The target, a bacterial winged helix-turn-helix transcriptional regulator: MPSKLHKLKANAKARSPIVKAMAHPTRLLIMETLMNGERCVNDLTEMAGCDVTTLSKHLAVMKRSGLLACEKRGLNVYYQIACPCFAEFFRCIDLISKTHDTKLRCAC

The starting design, an 85-residue minibinder: NNQDAADAAGGNSPEALLFAAFADVLMVALIDLYEEGRVSKDQFLETARAILRAIRSFKRRRGRSSVVDEAEEFIEAVYEHVRNS

This is the structural model for those sequences.
Amino acid sequence: MPSKLHKLKANAKARSPIVKAMAHPTRLLIMETLMNGERCVNDLTEMAGCDVTTLSKHLAVMKRSGLLACEKRGLNVYYQIACPCFAEFFRCIDLISKTHDTKLRCAC
Amino acid sequence: NNQDAADAAGGNSPEALLFAAFADVLMVALIDLYEEGRVSKDQFLETARAILRAIRSFKRRRGRSSVVDEAEEFIEAVYEHVRNS
Repeated sequence: MPSKLHKLKANAKARSPIVKAMAHPTRLLIMETLMNGERCVNDLTEMAGCDVTTLSKHLAVMKRSGLLACEKRGLNVYYQIACPCFAEFFRCIDLISKTHDTKLRCAC
Repeated sequence: NNQDAADAAGGNSPEALLFAAFADVLMVALIDLYEEGRVSKDQFLETARAILRAIRSFKRRRGRSSVVDEAEEFIEAVYEHVRNS
């Protein structure tokens, strides 16, 4: 058992920069939004509160990494989570966040 | 290219590599909270089961990959250890 835990911790440490890069606030908002279904780029820019150029850069990175997929429908491009399995991880983050000390989040 | 060829032989698409990274990092965060007494055993087991469900769903939809198989092996072992303690 200790060897499996140590290997897991070593893998997580080695891979944490990739996860931290994806944990950008805008990208987390995109993920949360897409958990409720696909959205076109215009909807995402409105919800994210950033310009189309900035949003498109986030979407391109997320698509290139395999996190998102897109489909062109007429004049609109719709984005969705590439595999529902990633949505399960986002739900796990929510569960962990609820069990965390939330005092830091209430600093208004 | 040798790493690219090894990744392809193991079924390790960019998507699988990212998925395994999320699983590993999330599980370690959960373990740290549990060891610090900040989550209960029941909360730990529930969250770990959700992580394992996501892994198994990924494998069903995307097929076998060595990095995801390894993540599952290690996470499952930690889960079972806590469940039986």

The site was mostly helical. The binder's second helix lay against target L8, A12 and V19 on one side and target F86, F89 and I93 on the other. Its third helix followed the target from C83 to L95, while its fourth met the N-terminal helix, which carries the positive charges of K4, K7, K9 and R15. All structures and binding outcomes here were computed rather than measured. Each step mutated the best binder so far, called the baseline.

The first step was F22M, in helix 2, where the phenylalanine touched target V19, M22 and F89. Once the mutation was made, the predicted interaction was about the same, and the baseline stayed. The methionine lay against target F86, F89 and F90, suggesting that a flexible hydrophobic chain could trade one set of contacts in this patch for another.

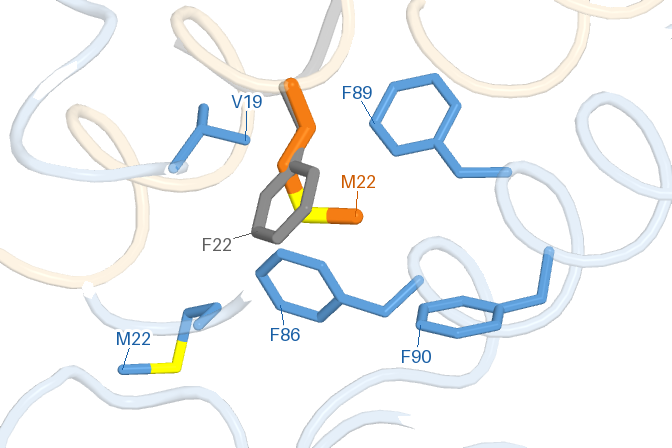
F22M among target V19, M22, F86, F89 and F90, with the old side chain gray, the new one orange and target residues blue. Dashes in these pictures mark polar contacts in a single prediction; the discussion ignores those that don't recur across predictions.

Next came V28D+E73M+V78I. In helix 2, V28 touched target L8, K9 and A12; in helix 4, E73 formed a salt bridge with target K4, and V78 met target M1 and L5. The variant's modelled interaction lost strength against the baseline. Binder D28 and D32 paired with target K9, but binder E35 stopped doing so, and M73 kept only nonionic contact with target K4. I78 reached target L5 and L8. Placing a charge on a largely hydrophobic face while giving up existing salt bridges may have outweighed the new pairs.

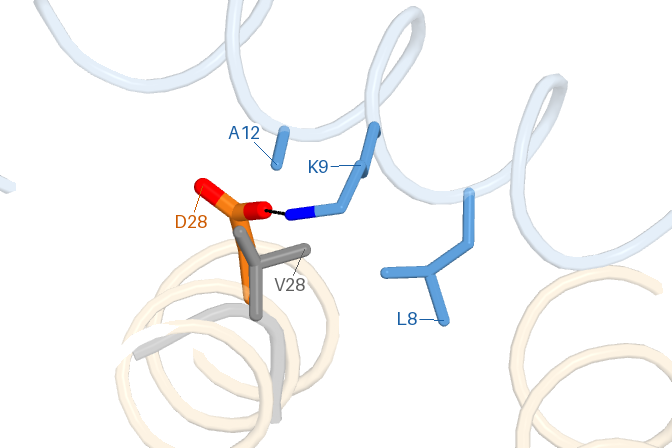
V28D beside target L8, K9 and A12.

E15I+A50R+F74Q changed helices 2, 3 and 4. E15 rested against target G66 and F86, A50 grazed target C92, and F74 lay along target K4, K7 and L8. With these swapped in, the design ended up a stronger predicted binder and became the baseline. I15 kept the same neighbors, which plausibly suited a hydrophobic side chain better than a carboxylate. Q74 still touched target K7 and L8 and took over a hydrogen bond to target N11 from binder E70. R50 sat near the like charge of target R91, hardly an obvious benefit. No mutation could be credited separately.

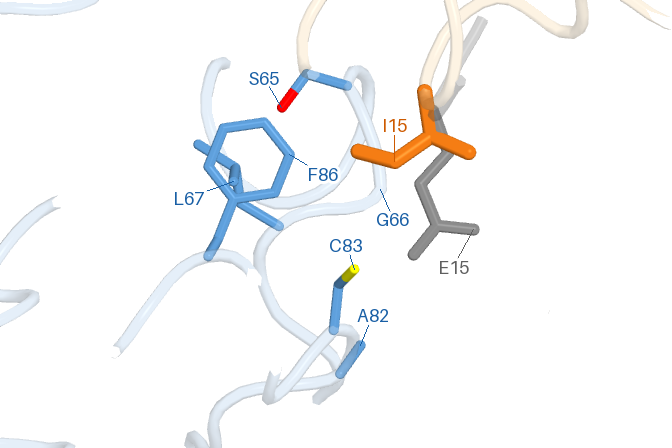
E15I with target S65, G66, L67, A82, C83 and F86.

D24M+V67L+Q74Y followed. D24, in helix 2, touched target L8 and A12 and formed a salt bridge with target R15. In helix 4, V67 brushed that arginine, and Q74 bonded to target N11. The combination appeared to impair predicted binding severely. The variant could not be placed reliably, so its contacts were unknown, though removing both a salt bridge and a hydrogen bond was a plausible cause.

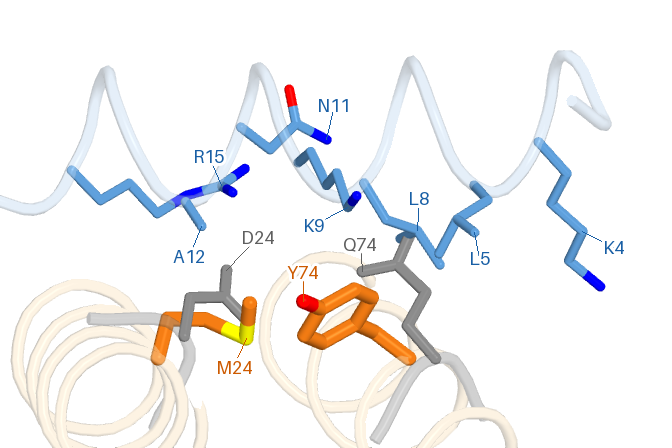
Q74Y and D24M with target K4, L5, L8, K9, N11, A12 and R15.

In I31L+E70R+Q74E, the original I31 of helix 2 touched target L5, E70 of helix 4 skimmed target N11 and R15, and Q74 met target K7, L8 and N11. The computed call was worse. E74 preserved the glutamine's contacts, but L31 only grazed target L5 and K9, and R70 found no steady partner. Looser packing may have contributed, as may a positive charge introduced near a basic target helix.

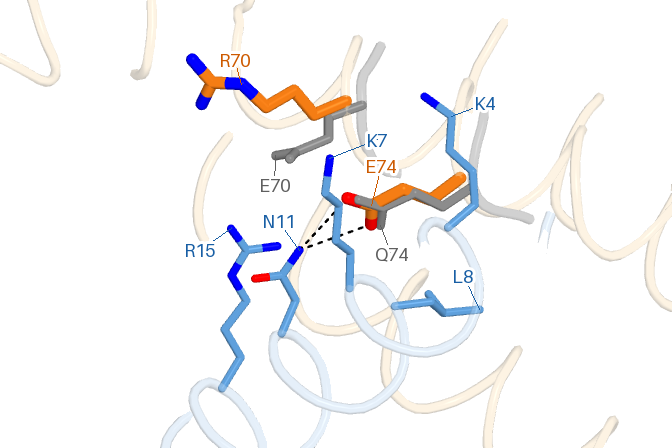
Q74E and E70R with target K4, K7, L8, N11 and R15.

The next step was A21W+F22L+S40M. In helix 2, A21 sat against target R15, and F22 now reached target V19, M22, F86, F89 and F90; S40, in a loop, had no lasting contact. Once these mutations were made, the predicted interaction was badly undermined, and no trustworthy arrangement emerged. Tryptophan may have been too large for the alanine's space, and leucine may have filled the hydrophobic patch less well.

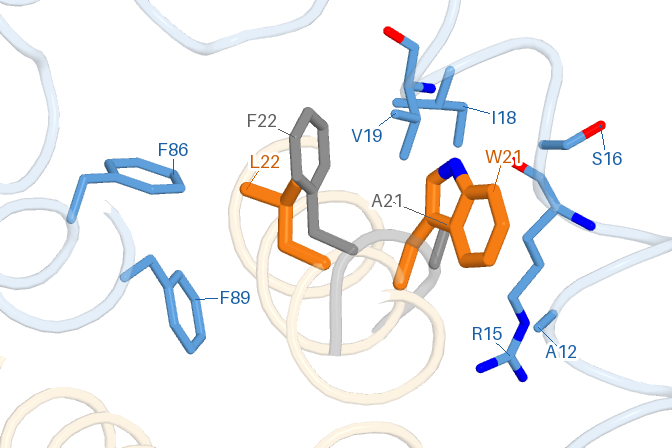
F22L and A21W with target A12, R15, S16, I18, V19, F86 and F89.

L18Y+D24T+E73I altered a helix 2 leucine that touched target M22, L67 and F86, along with the acids paired with target R15 and K4. The variant's modelled interaction was weaker than the baseline's. Y18 met target I18, M22 and S65, leaving L67 and F86. T24 touched target L8, N11 and A12 and hydrogen-bonded to R15, while I73 leaned on target K4. Both salt bridges were gone, and neutral contacts probably did not make up for them.

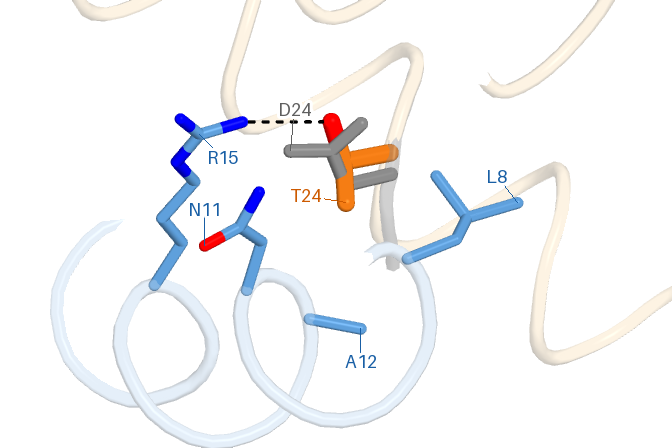
D24T beside target L8, N11, A12 and R15.

Then came A21D+I31L+S57N. A21 touched target R15, I31 touched target L5, and S57 in helix 3 lay just within reach of target C85. Swapping these in left a weaker predicted binder. D21 gained a salt bridge to target R15, but L31 again made only glancing contact, N57 remained marginal, and binder R61 lost target P84. A second acid for an arginine already paired with binder D24 may have added too little to offset the lost packing.

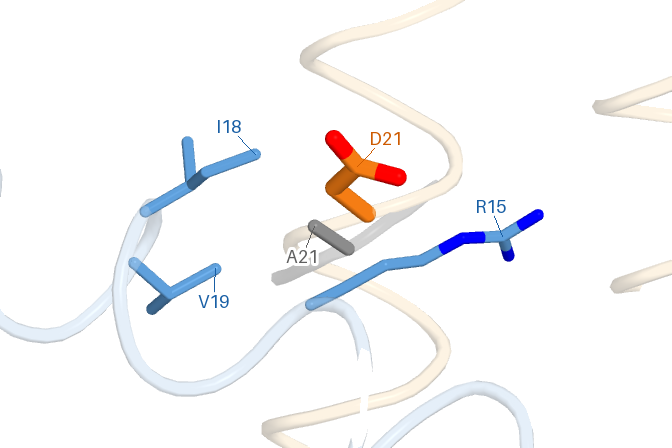
A21D beside target R15, I18 and V19.

D24E was tried alone, lengthening the acid that touched target L8 and A12 and paired with R15. It appeared to have essentially no effect on predicted binding and was not carried forward. Glutamate made the same contacts, suggesting that the exact length mattered little while the charge was retained.

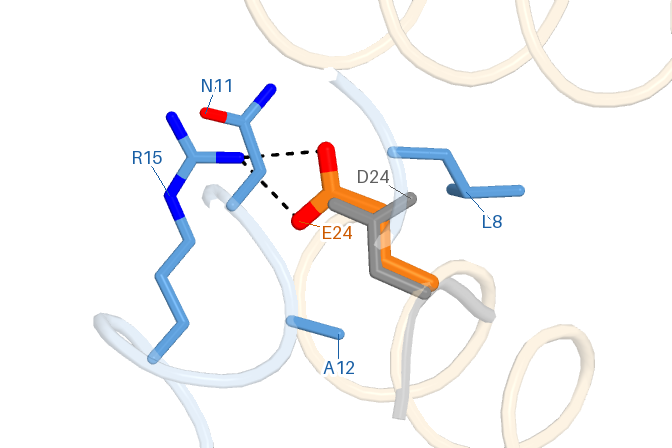
D24E beside target L8, N11, A12 and R15.

L26H+E70K+V78L involved helices 2 and 4. L26 nestled against target F89 and I93, E70 lightly met target N11 and R15, and V78 touched target M1 and L5. The prediction came out far worse. With no dependable model of the complex, the cause remained uncertain. A polar histidine facing hydrophobic residues was one candidate, and a lysine near target R15 was another.

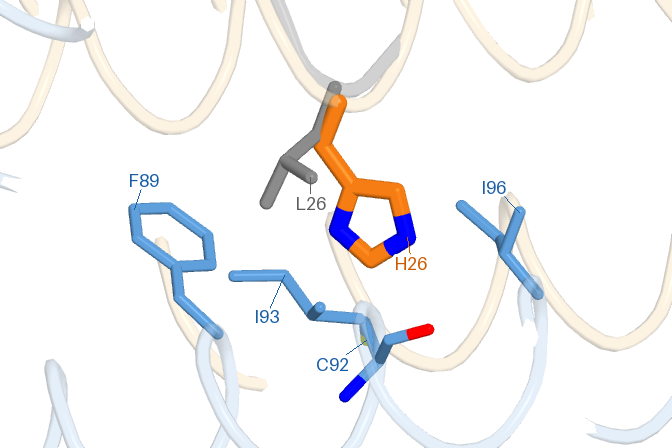
L26H, laid onto the earlier design's pose, with target F89, C92, I93 and I96.

F19W+F22Y+A54F enlarged side chains around target F89. Besides that ring, F19 in helix 2 touched target C85 and F86, F22 occupied its hydrophobic patch, and A54 in helix 3 touched target E88. Once the mutations were made, the computed interaction was greatly weakened, and the binder's position became uncertain. Adding so much bulk around one target residue may have crowded the interface.

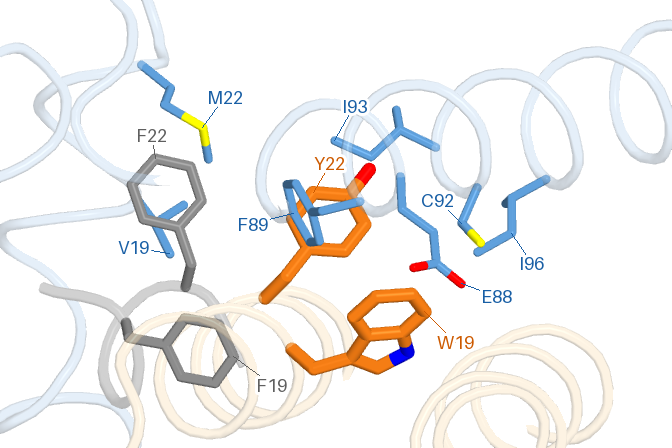
F22Y and F19W with target V19, M22, E88, F89, C92, I93 and I96.

In F19S+R38H+Q74Y, F19 had contacted target C85, F86 and F89, the loop residue R38 had brushed target T99 and H100, and Q74 had bonded to target N11. The variant's predicted interaction lost much of the baseline's strength. No reliable contacts were available to explain it. Serine presumably gave up hydrophobic packing, and Q74Y had now featured in two large losses, though never alone.

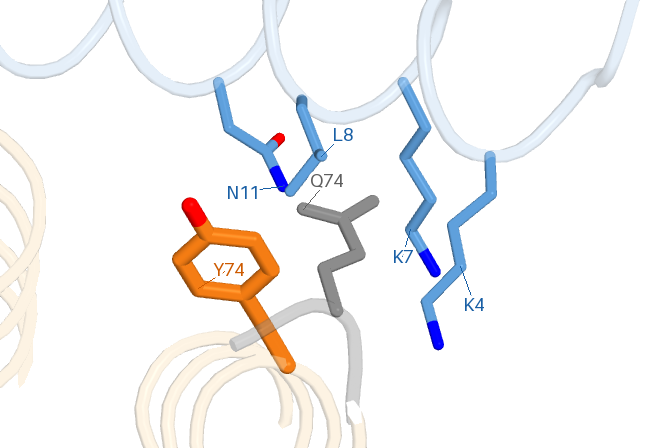
Q74Y beside target K4, K7, L8 and N11.

F19V changed only the phenylalanine lying against target C85, F86 and F89. With valine swapped in, the design ended up a stronger predicted binder, and the mutation joined the baseline. Binder V19 kept target F86 and F89 and released C85. Elsewhere in helix 2, A29 gained target I96, and L18 exchanged target M22 for S65. A smaller but still hydrophobic side chain may have let the helix settle more comfortably. That would fit the losses with tryptophan and serine, although both had come with other mutations.

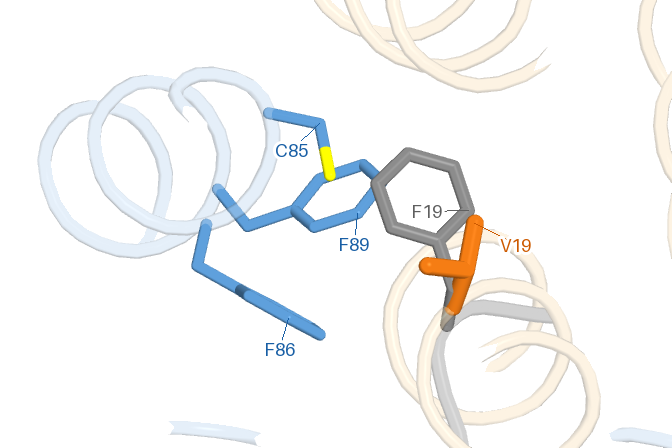
F19V beside target C85, F86 and F89.

D4E+D24E+T47V came next. D4 in helix 1 had no regular partner on the target, D24 paired with target R15, and T47 in helix 3 skimmed target C92 and L95. The variant's modelled interaction kept roughly the strength of the baseline, which was retained. E24 preserved the salt bridge and also touched target N11, while V47 and binder R50 met target C92. Binder Q74 lost its hydrogen bond, so small gains and losses may have cancelled.

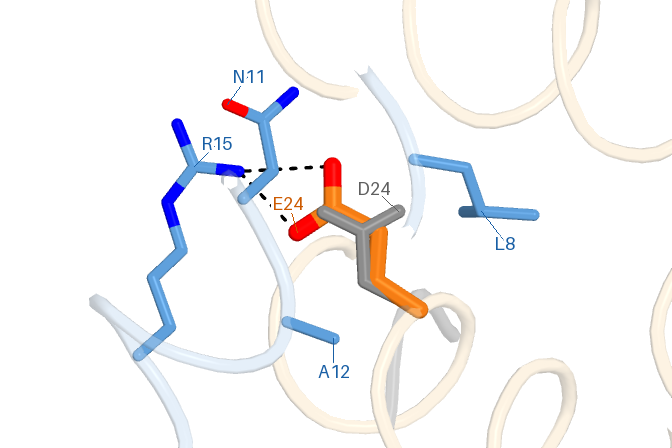
D24E with target L8, N11, A12 and R15.

L18Y+D24A+E73R replaced the leucine touching target S65, L67 and F86 and the acids paired with target R15 and K4. It appeared to impair predicted binding greatly. Y18 again left target L67 and F86, meeting target I18 and S65. A24 touched only target A12, and R73 put a positive charge beside target K4. Compared with the earlier step at these positions, the lack of any bond from position 24 to target R15 and the added repulsion could explain the larger drop.

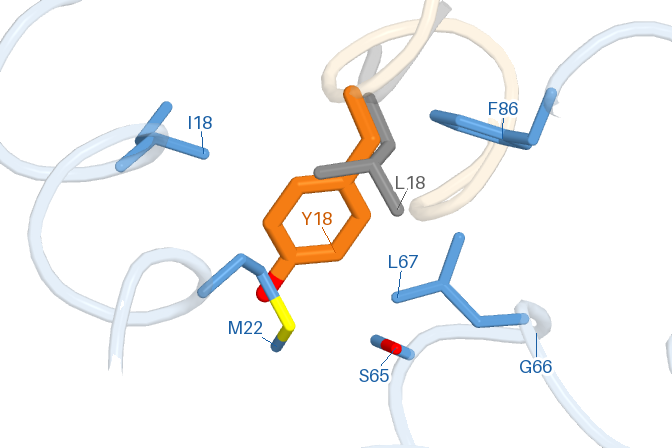
L18Y among target I18, M22, S65, G66, L67 and F86.

For F22L+A29K+I75L, the starting contacts were F22 with target V19, M22, F86, F89 and F90, A29 with target I96, and I75 of helix 4 with target L8. The computed call was far worse. L22 no longer reached target M22 or F90, K29 hardly met target I96, and L75 kept its contact. An underfilled patch and a charge beside a hydrophobic residue were both plausible causes. Methionine, tolerated earlier at position 22, had still reached target F90.

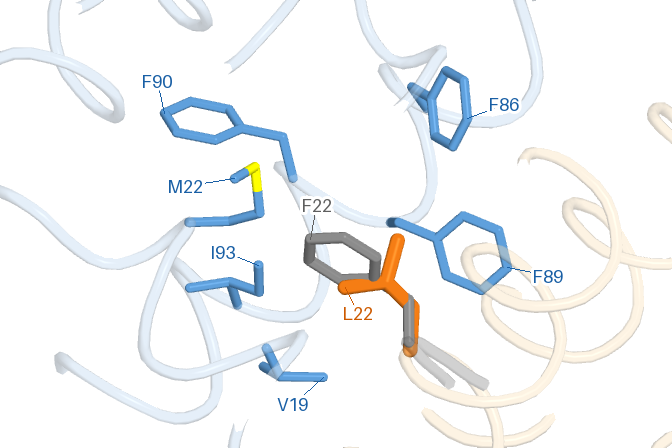
F22L among target V19, M22, F86, F89, F90 and I93.

L33M+R38E+V78L changed the edges of the interface. L33 in helix 2 touched target I96, T99 and H100, R38 touched target T99, and V78 touched target L5. Once these mutations were made, the predicted interaction was undermined. M33 kept the same partners, E38 shifted to target H100, and L78 added target M1. Despite further gains, including a salt bridge from binder D32 to target K9, helix 4 lost packing at E73 and I75 and the hydrogen bond from Q74. The larger L78 may have nudged that helix, but the contacts gave no clear explanation.

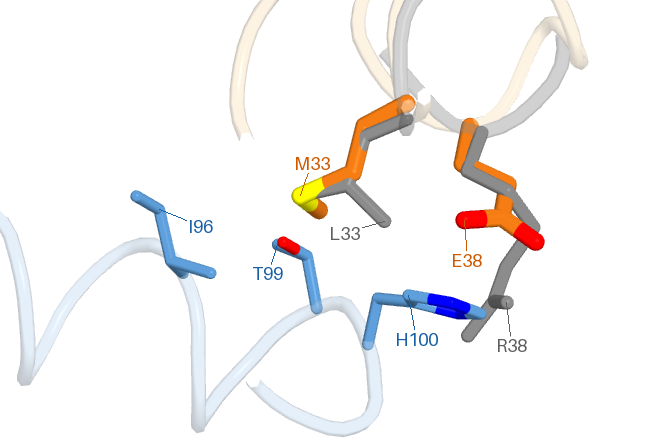
L33M and R38E with target I96, T99 and H100.

In P14S+A21V+I51V, P14 of helix 2 grazed target S65, A21 sat against target R15, and I51 of helix 3 brushed target F89 and C92. Swapping these in gave a much weaker predicted binder. S14 and V51 stayed marginal, while V21 added target I18. Binder L18, F22 and M27 lost target S65, V19 and L8, respectively. A branched residue at position 21 may have propped helix 2 away, although losing the proline or shrinking I51 could also have changed the binder's shape.

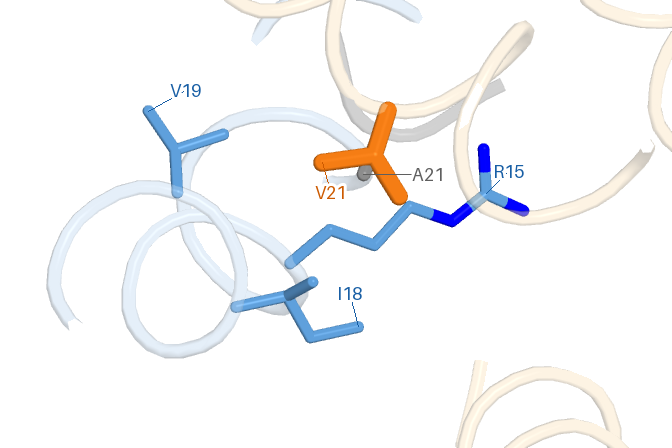
A21V beside target R15, I18 and V19.

The best design carried E15I+F19V+A50R+F74Q and was predicted to bind far better than the start, with a confidently modelled interface: NNQDAADAAGGNSPIALLVAAFADVLMVALIDLYEEGRVSKDQFLETARRILRAIRSFKRRRGRSSVVDEAEEQIEAVYEHVRNS

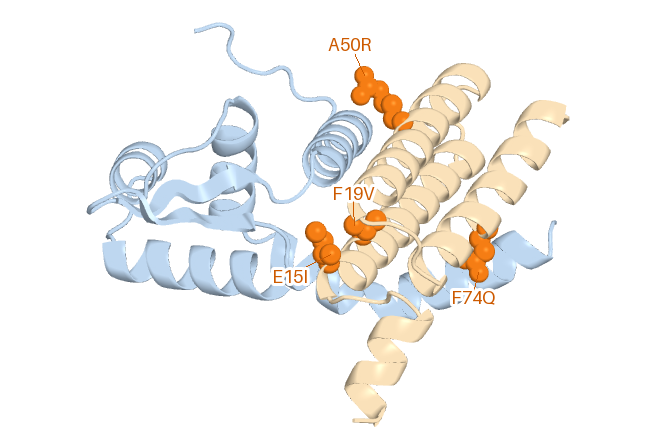
The final complex, with the target pale blue, the binder pale orange and side chains that differ from the start as orange spheres.

The predictions favored a binder whose second helix presented a closely fitted hydrophobic face. Binder I15, L18, V19, F22 and L26 covered the region around target F86 and F89. The clearest lesson was the preference for valine over phenylalanine at binder position 19, the only gain traced to a single mutation. Position 22 suited phenylalanine or methionine, and the best design kept alanine at 21, 29 and 54, with V28 and I31 against the target's N-terminal helix.

Around that core, the predictions favored complementary polar groups on the binder: aspartate or glutamate at 24 for target R15, glutamate at 35 and 73 for target K9 and K4, and glutamine at 74 for target N11. Binder R50 paired with target E88 in the final model, although its own contribution was never isolated. The choices to avoid, all inferred from combined mutations, were larger residues at 21, tyrosine at 18 or 74, leucine at 22 or 31, extra aromatic bulk around target F89, polar or charged residues at 19, 26, 28 or 29, and positive charges facing the target's basic N-terminal helix.